Scientist: The target is a Gfo/Idh/MocA family protein from the Terrabacteria group: MKYALIGCGRIAVNHIKAVVENNIDMVAACDIKLEKIDQLVEKTKYNKDFKKYSDYKKMIDENLDLDFVSIATESGIHAEIALYCIENGINVIIEKPMAMSMEDANKIINLSKEKM

The starting nanobody is: QVQLVESGGGLVQAGDSLRLSCAASGRTSSLIIMGWFRQAPGKERERVASIRWSDGKTDYADSVKGRFTISRDNAKRTLYLQMNTLKPEDTAVYYCAARSRDADKYWGQGTQVTVSS

This is the structural model for those sequences.
């Protein structure tokens, strides 16, 4: 199962913890500010290799074997990103603007695993 | 609902070429991405090449860039892999794979490619 994260701000920490707990391969991460990706790695102690992107369309175009993407941005561009992913046959997990619990992140990831 | 059938595998010598084919049948109009994967004995399955059906955009594993070419026949819903300058490390079972608009995945049964030195 190959996963990517779009949006590496505050709520992305729960996504990384769930990814690690569920043994999911995160192959790419994207944020318009590349330093937020590095800050997320430092904060979560994530220790596996992945590709970094500042452009989500480029990330998807270069990783056509992605199984699902989670969208953890705090902006109102969730629909635009989700539509691009859906057009490429990639399952999408969209976070609400409010803080998301670890339990909710695990539910989303477990549902994605069932489709596998 | 979609069946993938590979053909064209075999035993060849290093430096030879082979062309693999994958015929897709069933509800193929929903397929949007197709590709080739391979699995060598004792190793994990790895992506070799992918193609997005709508615009023909391709992506290759670094180990095969410049030697392998993925292509398609839209009318026949057939996928090809041209493998040139084959090496013993290319020895593997090659699988055709497809992903639908609904994110469903389909796999062929695989075709053996063996490259002797």
């Amino acid at each position: 199962m190959k996963y990517a994260l779009i949006g590496c701000g505050r709520i992305a920490v729960n996504h990384i913890k769930a990814v690690v707990e569920n043994n999911i391969d995160m192959v790419a991460a994207c944020d318009i500010k590349l330093e937020k990706i590095d800050q997320l790695v430092e904060k979560t102690k994530y220790n596996k290799d992945f590709k970094k992107y500042s452009d989500y369309k480029k990330m998807i175009d270069e990783n056509l074997d992605l199984d699902f993407v989670s969208i953890a941005t705090e902006s109102g561009i969730h629909a635009e990103i989700a539509l691009y992913c859906i057009e490429n046959g990639i399952n999408v997990i969209i976070e609400k603007p409010m803080a998301m619990s670890m339990e909710d992140a695990n539910k989303i990831i477990n549902l994605s695993k069932e489709k596998m | 609902q979609v069946q993938l059938v590979e053909s064209g595998g075999g035993l060849v010598q290093a430096g030879d070429s082979l062309r693999l084919s994958c015929a897709a049948s069933g509800r193929t109009s929903s397929l949007i991405i197709m590709g080739w994967f391979r699995q060598a004995p004792g190793k994990e399955r790895e992506r070799v090449a992918s193609i997005r059906w709508s615009d023909g955009k391709t992506d290759y594993a670094d180990s095969v860039k410049g030697r392998f070419t993925i292509s398609r026949d839209n009318a026949k819903r057939t996928l090809y892999l041209q493998m040139n300058t084959l090496k013993p490390e290319d020895t593997a079972v090659y699988y055709c794979a497809a992903r639908s608009r609904d994110a469903d995945k389909y796999w062929g049964q695989g075709t053996q490619v063996t490259v002797s030195s």

Colleague: Every structure and binding outcome here comes from computation rather than experiment.

Scientist: Numbering each chain sequentially, the first step is S50D in the binder's CDR2. Should I expect it to leave binding intact, or change it?

Colleague: The prediction is a change for the worse. A small hydroxyl gives way to a negative charge, but neither design has a reliable pose, so contacts cannot explain the loss. The starting design remains the template, our best so far.

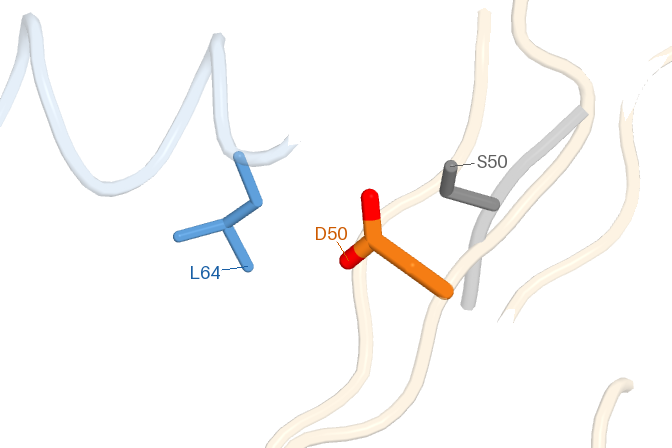
S50D is shown near target L64, with the old side chain gray, the new one orange and target residues blue. Here and below, any dashes link polar atoms that lie close in one sampled model; the description keeps to bonds found in a majority of the models.

Scientist: What is the impact of R52Y, also in CDR2?

Colleague: Predicted binding strength decreases. A flexible, positive side chain becomes a neutral aromatic one, and the binder's placement stays uncertain. The template keeps R52.

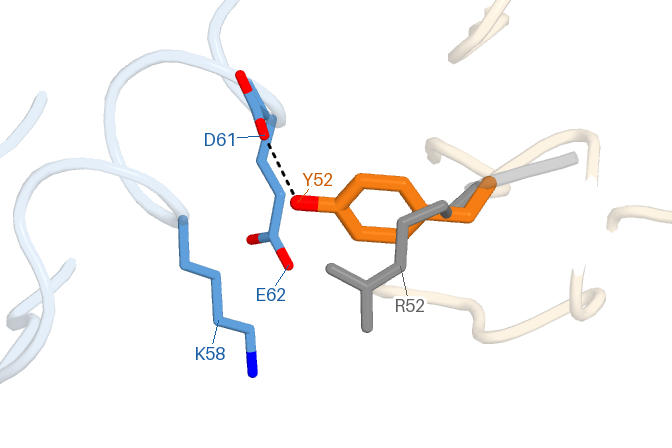
R52Y is shown with target K58, D61 and E62, the old binder overlaid on the new pose.

Scientist: Up, down, or flat: binding after R52L?

Colleague: Down, in the model. Leucine removes the charge and offers only a hydrocarbon surface. There is again no dependable pose to interpret, and the template stands.

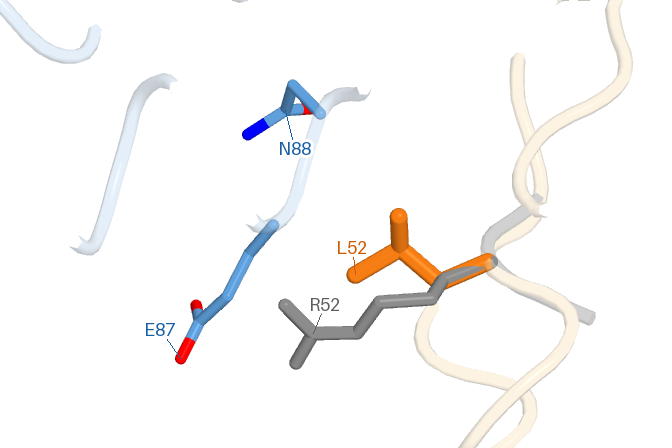
R52L is shown with target E87 and N88, the old binder overlaid on the new pose.

Scientist: Can R52I be regarded as beneficial?

Colleague: No, it is predicted to be detrimental, so it is dropped. Branched isoleucine loses as tyrosine and leucine do. That suggests arginine's charge or hydrogen bonding matters, though the unsettled poses cannot identify a partner.

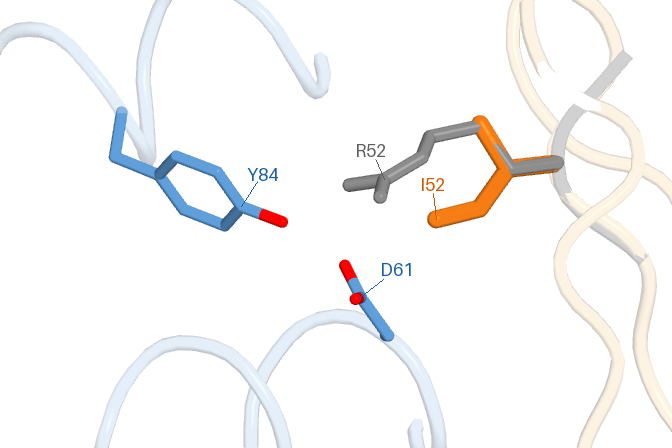
R52I is shown with target D61 and Y84, the old binder overlaid on the new pose.

Scientist: Should I expect I32V/I33D/R52V/D104N, spanning all three CDRs, to change binding?

Colleague: Yes, for the worse, by prediction. CDR1 loses hydrophobic surface and gains an acid, CDR2 loses the arginine, and a CDR3 acid becomes an amide. No trustworthy pose emerges, and the blame cannot be divided. The template is unchanged.

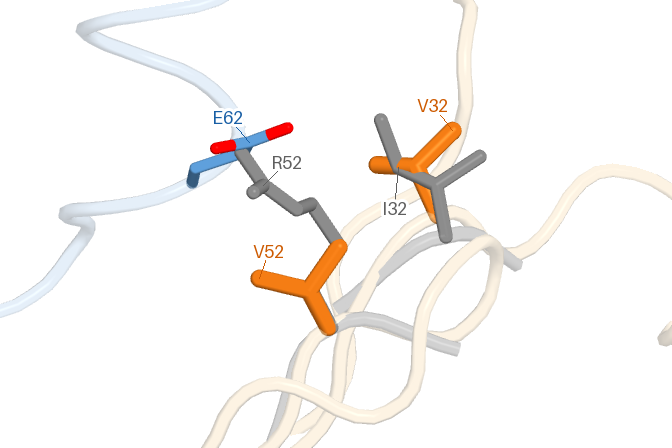
R52V and I32V are shown with target E62, the old binder overlaid on the new pose.

Scientist: How does K57Y/R99K/D102L/D104I affect binding strength?

Colleague: Computed binding increases, and this becomes the template. A credible pose now appears. In CDR2, Y57 rests against target D61. In CDR3, K99 hydrogen-bonds to the backbone of target L64, L66, N88 and G89 and lies against G89. Binder L102 only grazes target K115, and I104 has no lasting contact.

Lysine's ammonium group suits a cluster of backbone carbonyls, and shedding two acids may help beside this acidic surface. The mutations arrive together, however, so none earns the credit alone.

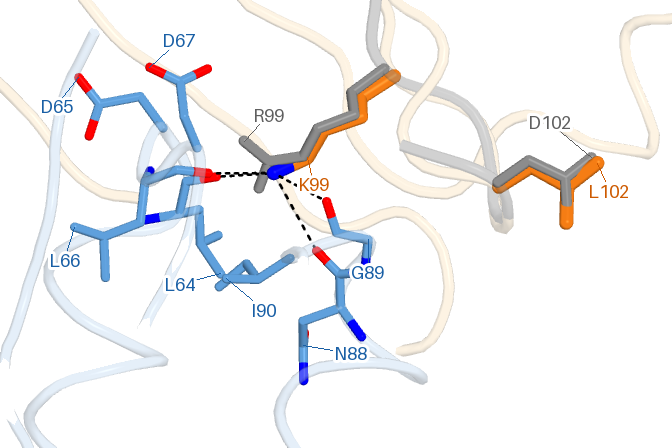
R99K and D102L are shown with target L64 to D67 and N88 to I90.

Scientist: Is binding up, down, or flat after L31I/D59G?

Colleague: Up, as modelled, and both mutations carry forward. Position 31 in CDR1 has no persistent contact before or after. In CDR2, D59 sits against target E62, and glycine gives up that contact. Relief of repulsion between acids is plausible, though this step does not isolate it.

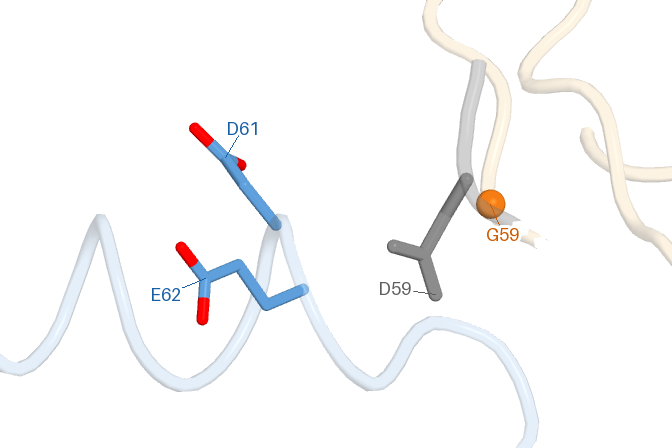
D59G is shown with target D61 and E62.

Scientist: Can S50D be considered beneficial on this template?

Colleague: Yes, it is predicted to help, and it is kept. S50 only brushes target L64, while D50 sits near the like charge of target D65, so the contacts do not explain the gain. The same mutation loses on the starting design, which suggests its effect depends on the surrounding sequence.

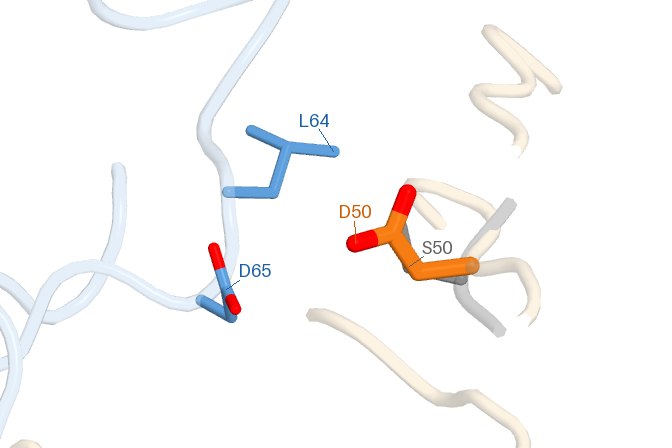
S50D is shown with target L64 and D65.

Scientist: Would Y57D/K99F/R101Q/L102S leave binding intact, or change it?

Colleague: It changes predicted binding greatly for the worse, and the pose becomes unreliable. Phenylalanine cannot supply K99's hydrogen bonds, and D57 puts an acid where tyrosine meets target D61. Either could matter more than the other CDR3 changes, since R101 only skims target I86 and G89, and L102 is similarly peripheral. The template stays.

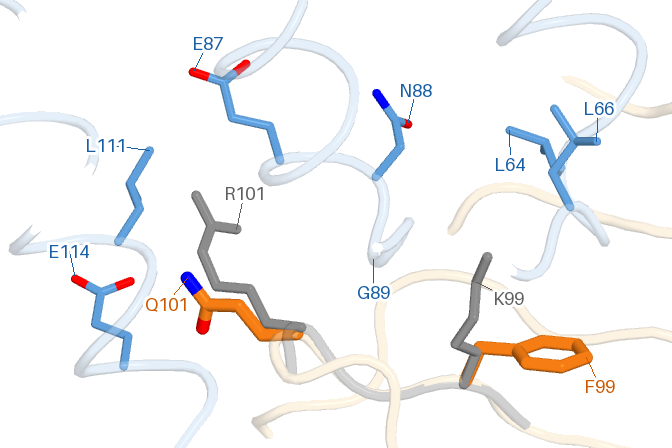
K99F and R101Q are overlaid on the earlier pose, with target residues including L64, L66, N88 and G89.

Scientist: What does I33R, in CDR1, do to binding strength?

Colleague: Predicted strength decreases sharply. I33 nestles against target L64, whereas the arginine variant has no convincing placement. A long, charged side chain probably spoils that hydrophobic pairing, even with acidic target residues in the area. I33 is retained.

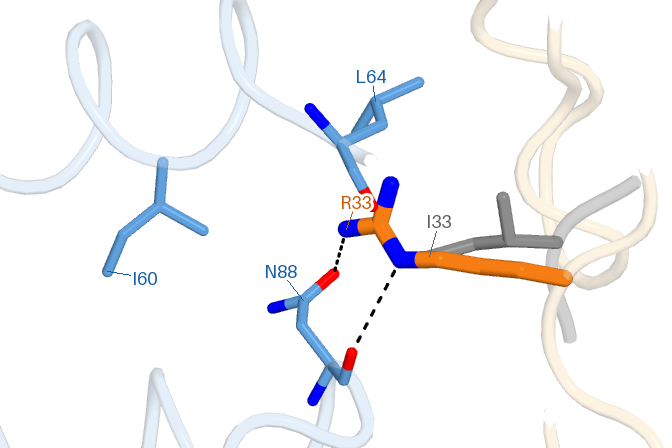
I33R is shown with target I60, L64 and N88.

Scientist: Up, down, or flat after D50S/Y57K/K99R/L102D?

Colleague: Far down, in the prediction, so these reversions to starting residues are discarded. S50 brushes target L64 again, K57 still meets target D61, and D102 still grazes target K115. R99 keeps the backbone hydrogen bonds to target L64 and L66 but lacks those to N88 and G89. Binder A103 also loses its packing against G89. Arginine's broad, flat tip may fit this site less well than lysine's compact one, but the other mutations could contribute.

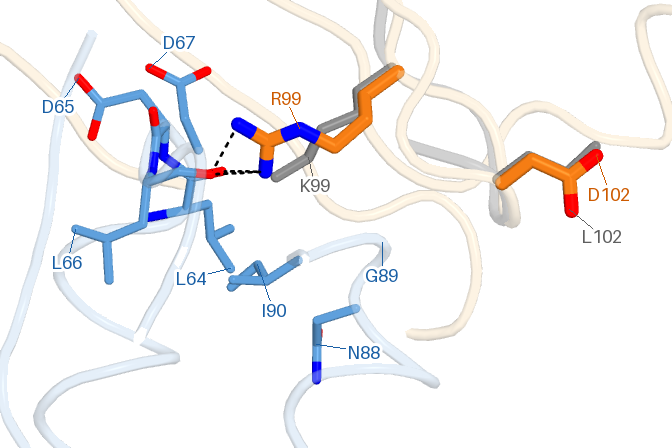
K99R and L102D are shown with target L64 to D67 and N88 to I90.

Scientist: Is R52M/K99R/R101T/K105R beneficial for engaging the target?

Colleague: No, it is computed to be strongly detrimental, with no dependable pose. In the template, which stays, R52 forms a salt bridge with target D61, hydrogen-bonds to N88 and leans on L64. Methionine could mimic the packing but not those polar interactions. The step also alters K99, the lightly touching R101, and K105, a CDR3 residue salt-bridged to target D67, so the cause may be shared.

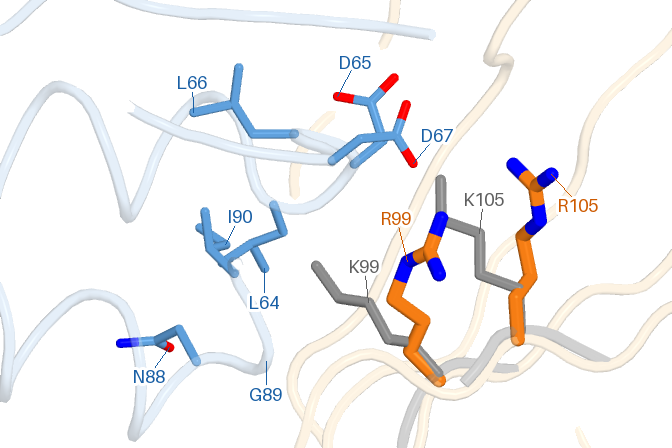
K99R and K105R are overlaid on the earlier pose, with target L64 to D67 and N88 to I90.

Scientist: Should I expect I32V/R52F/Y57K/K99R to alter binding?

Colleague: Yes, the model has it much worse, and the template holds. Valine shortens I32, which lies against target N88. Phenylalanine cannot form R52's salt bridge, lysine replaces the ring beside target D61, and K99 again becomes arginine. With the pose now uncertain, their effects cannot be separated.

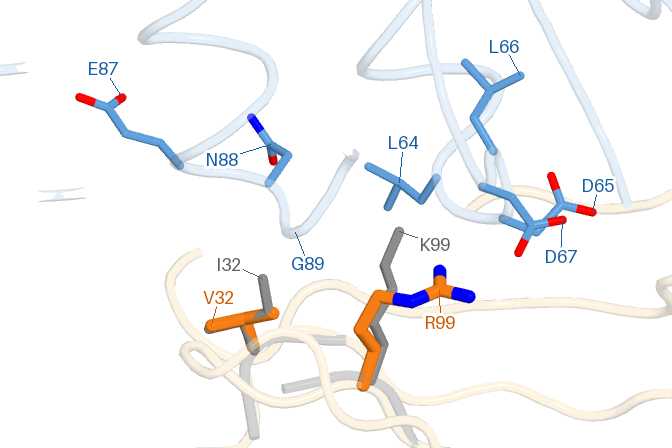
K99R and I32V are overlaid on the earlier pose, with target L64 to D67 and E87 to G89.

Scientist: What is the impact of W53L, in CDR2?

Colleague: Predicted binding strength increases, and L53 joins the template. Neither the bulky tryptophan nor the smaller leucine touches the target consistently, and binder K99 loses its hydrogen bond to the target's L66 backbone. The contacts leave this gain unexplained.

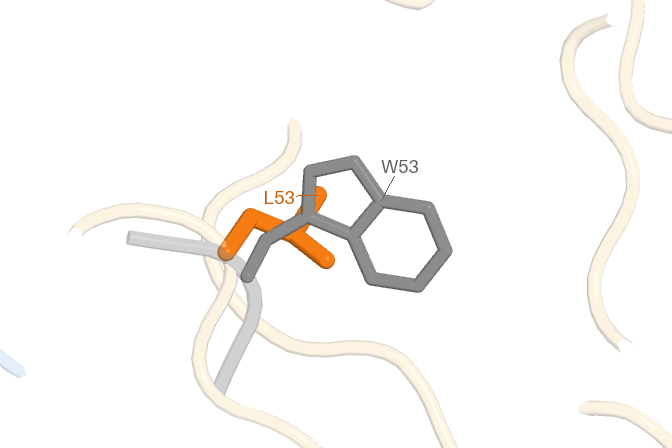
W53L is shown with no target residue close enough to draw.

Scientist: Up, down, or flat: binding after K99H?

Colleague: Steeply down, as computed, so lysine stays. H99 still touches target G89 and hydrogen-bonds to its backbone, but the bonds to L64 and N88 disappear. Binder A103 also comes away from G89, and a new hydrogen bond from binder K105 to the target's D65 backbone does not compensate. Shorter and mostly neutral, histidine probably cannot bridge the two target segments as lysine does.

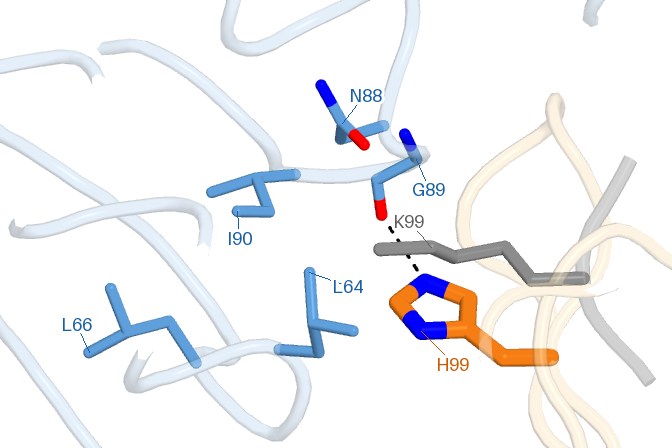
K99H is shown with target L64, L66, N88, G89 and I90.

Scientist: Can K99L be regarded as beneficial?

Colleague: No, it is predicted to be highly detrimental, and it is dropped. Leucine has no side-chain donor for the backbone of target L64, N88 and G89, and no reliable pose remains. Together with K99H, this suggests the site needs both lysine's reach and its charged tip.

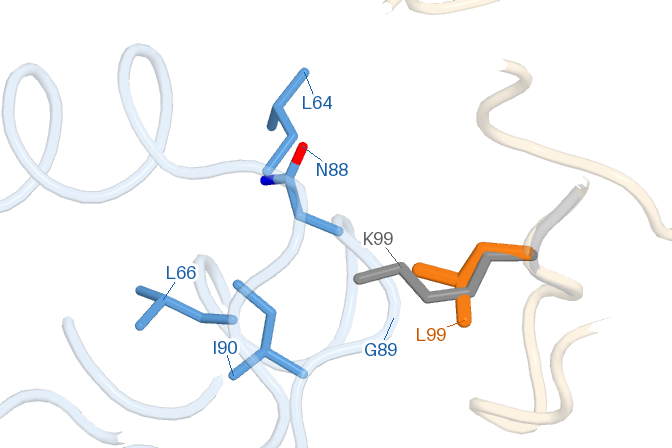
K99L is overlaid on the earlier pose, with target L64, L66, N88, G89 and I90.

Scientist: Which design is best overall?

Colleague: The template carrying L31I/S50D/W53L/K57Y/D59G/R99K/D102L/D104I. Its predicted binding is far better than the starting design's, with moderate confidence in the modelled interface.

Its sequence is: QVQLVESGGGLVQAGDSLRLSCAASGRTSSIIIMGWFRQAPGKERERVADIRLSDGYTGYADSVKGRFTISRDNAKRTLYLQMNTLKPEDTAVYYCAAKSRLAIKYWGQGTQVTVSS

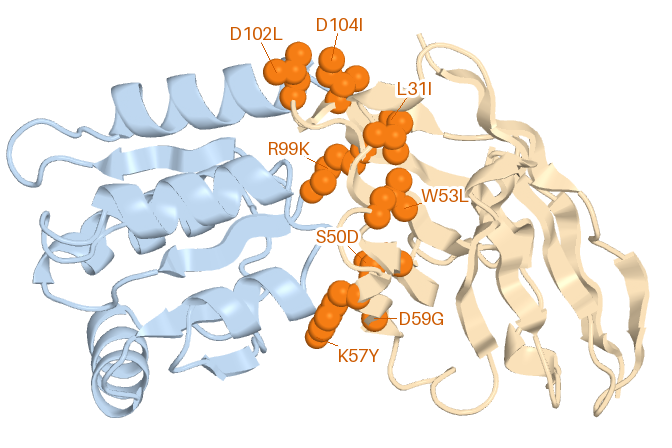
The final complex is shown with the target pale blue, the binder pale orange and side chains that differ from the start as orange spheres.

Scientist: What does this target want from a binder?

Colleague: The predictions favor lysine at binder position 99, bonding to the backbone of target L64, N88 and G89, with small A103 against G89. They also favor positive partners for the target's acids: R52 for D61, with a hydrogen bond to N88, and K105 for D67, although K105 is never varied alone.

Hydrophobic I33 covers target L64. Further packing comes from binder I32 on target N88, Y57 on D61, and framework F37 on D65. Binder D50 ends up against target L64, but its benefit depends on context and, like that of L53, has no clear explanation. Framework E44 sits near the like charge of target D25, with an untested effect.

The predictions argue against histidine or leucine at 99, and every combination putting arginine or phenylalanine there also loses. They likewise disfavor uncharged replacements for R52 and arginine at 33. Positive charge appears useful where it meets an acid or backbone carbonyls, while position 33 is better left hydrophobic.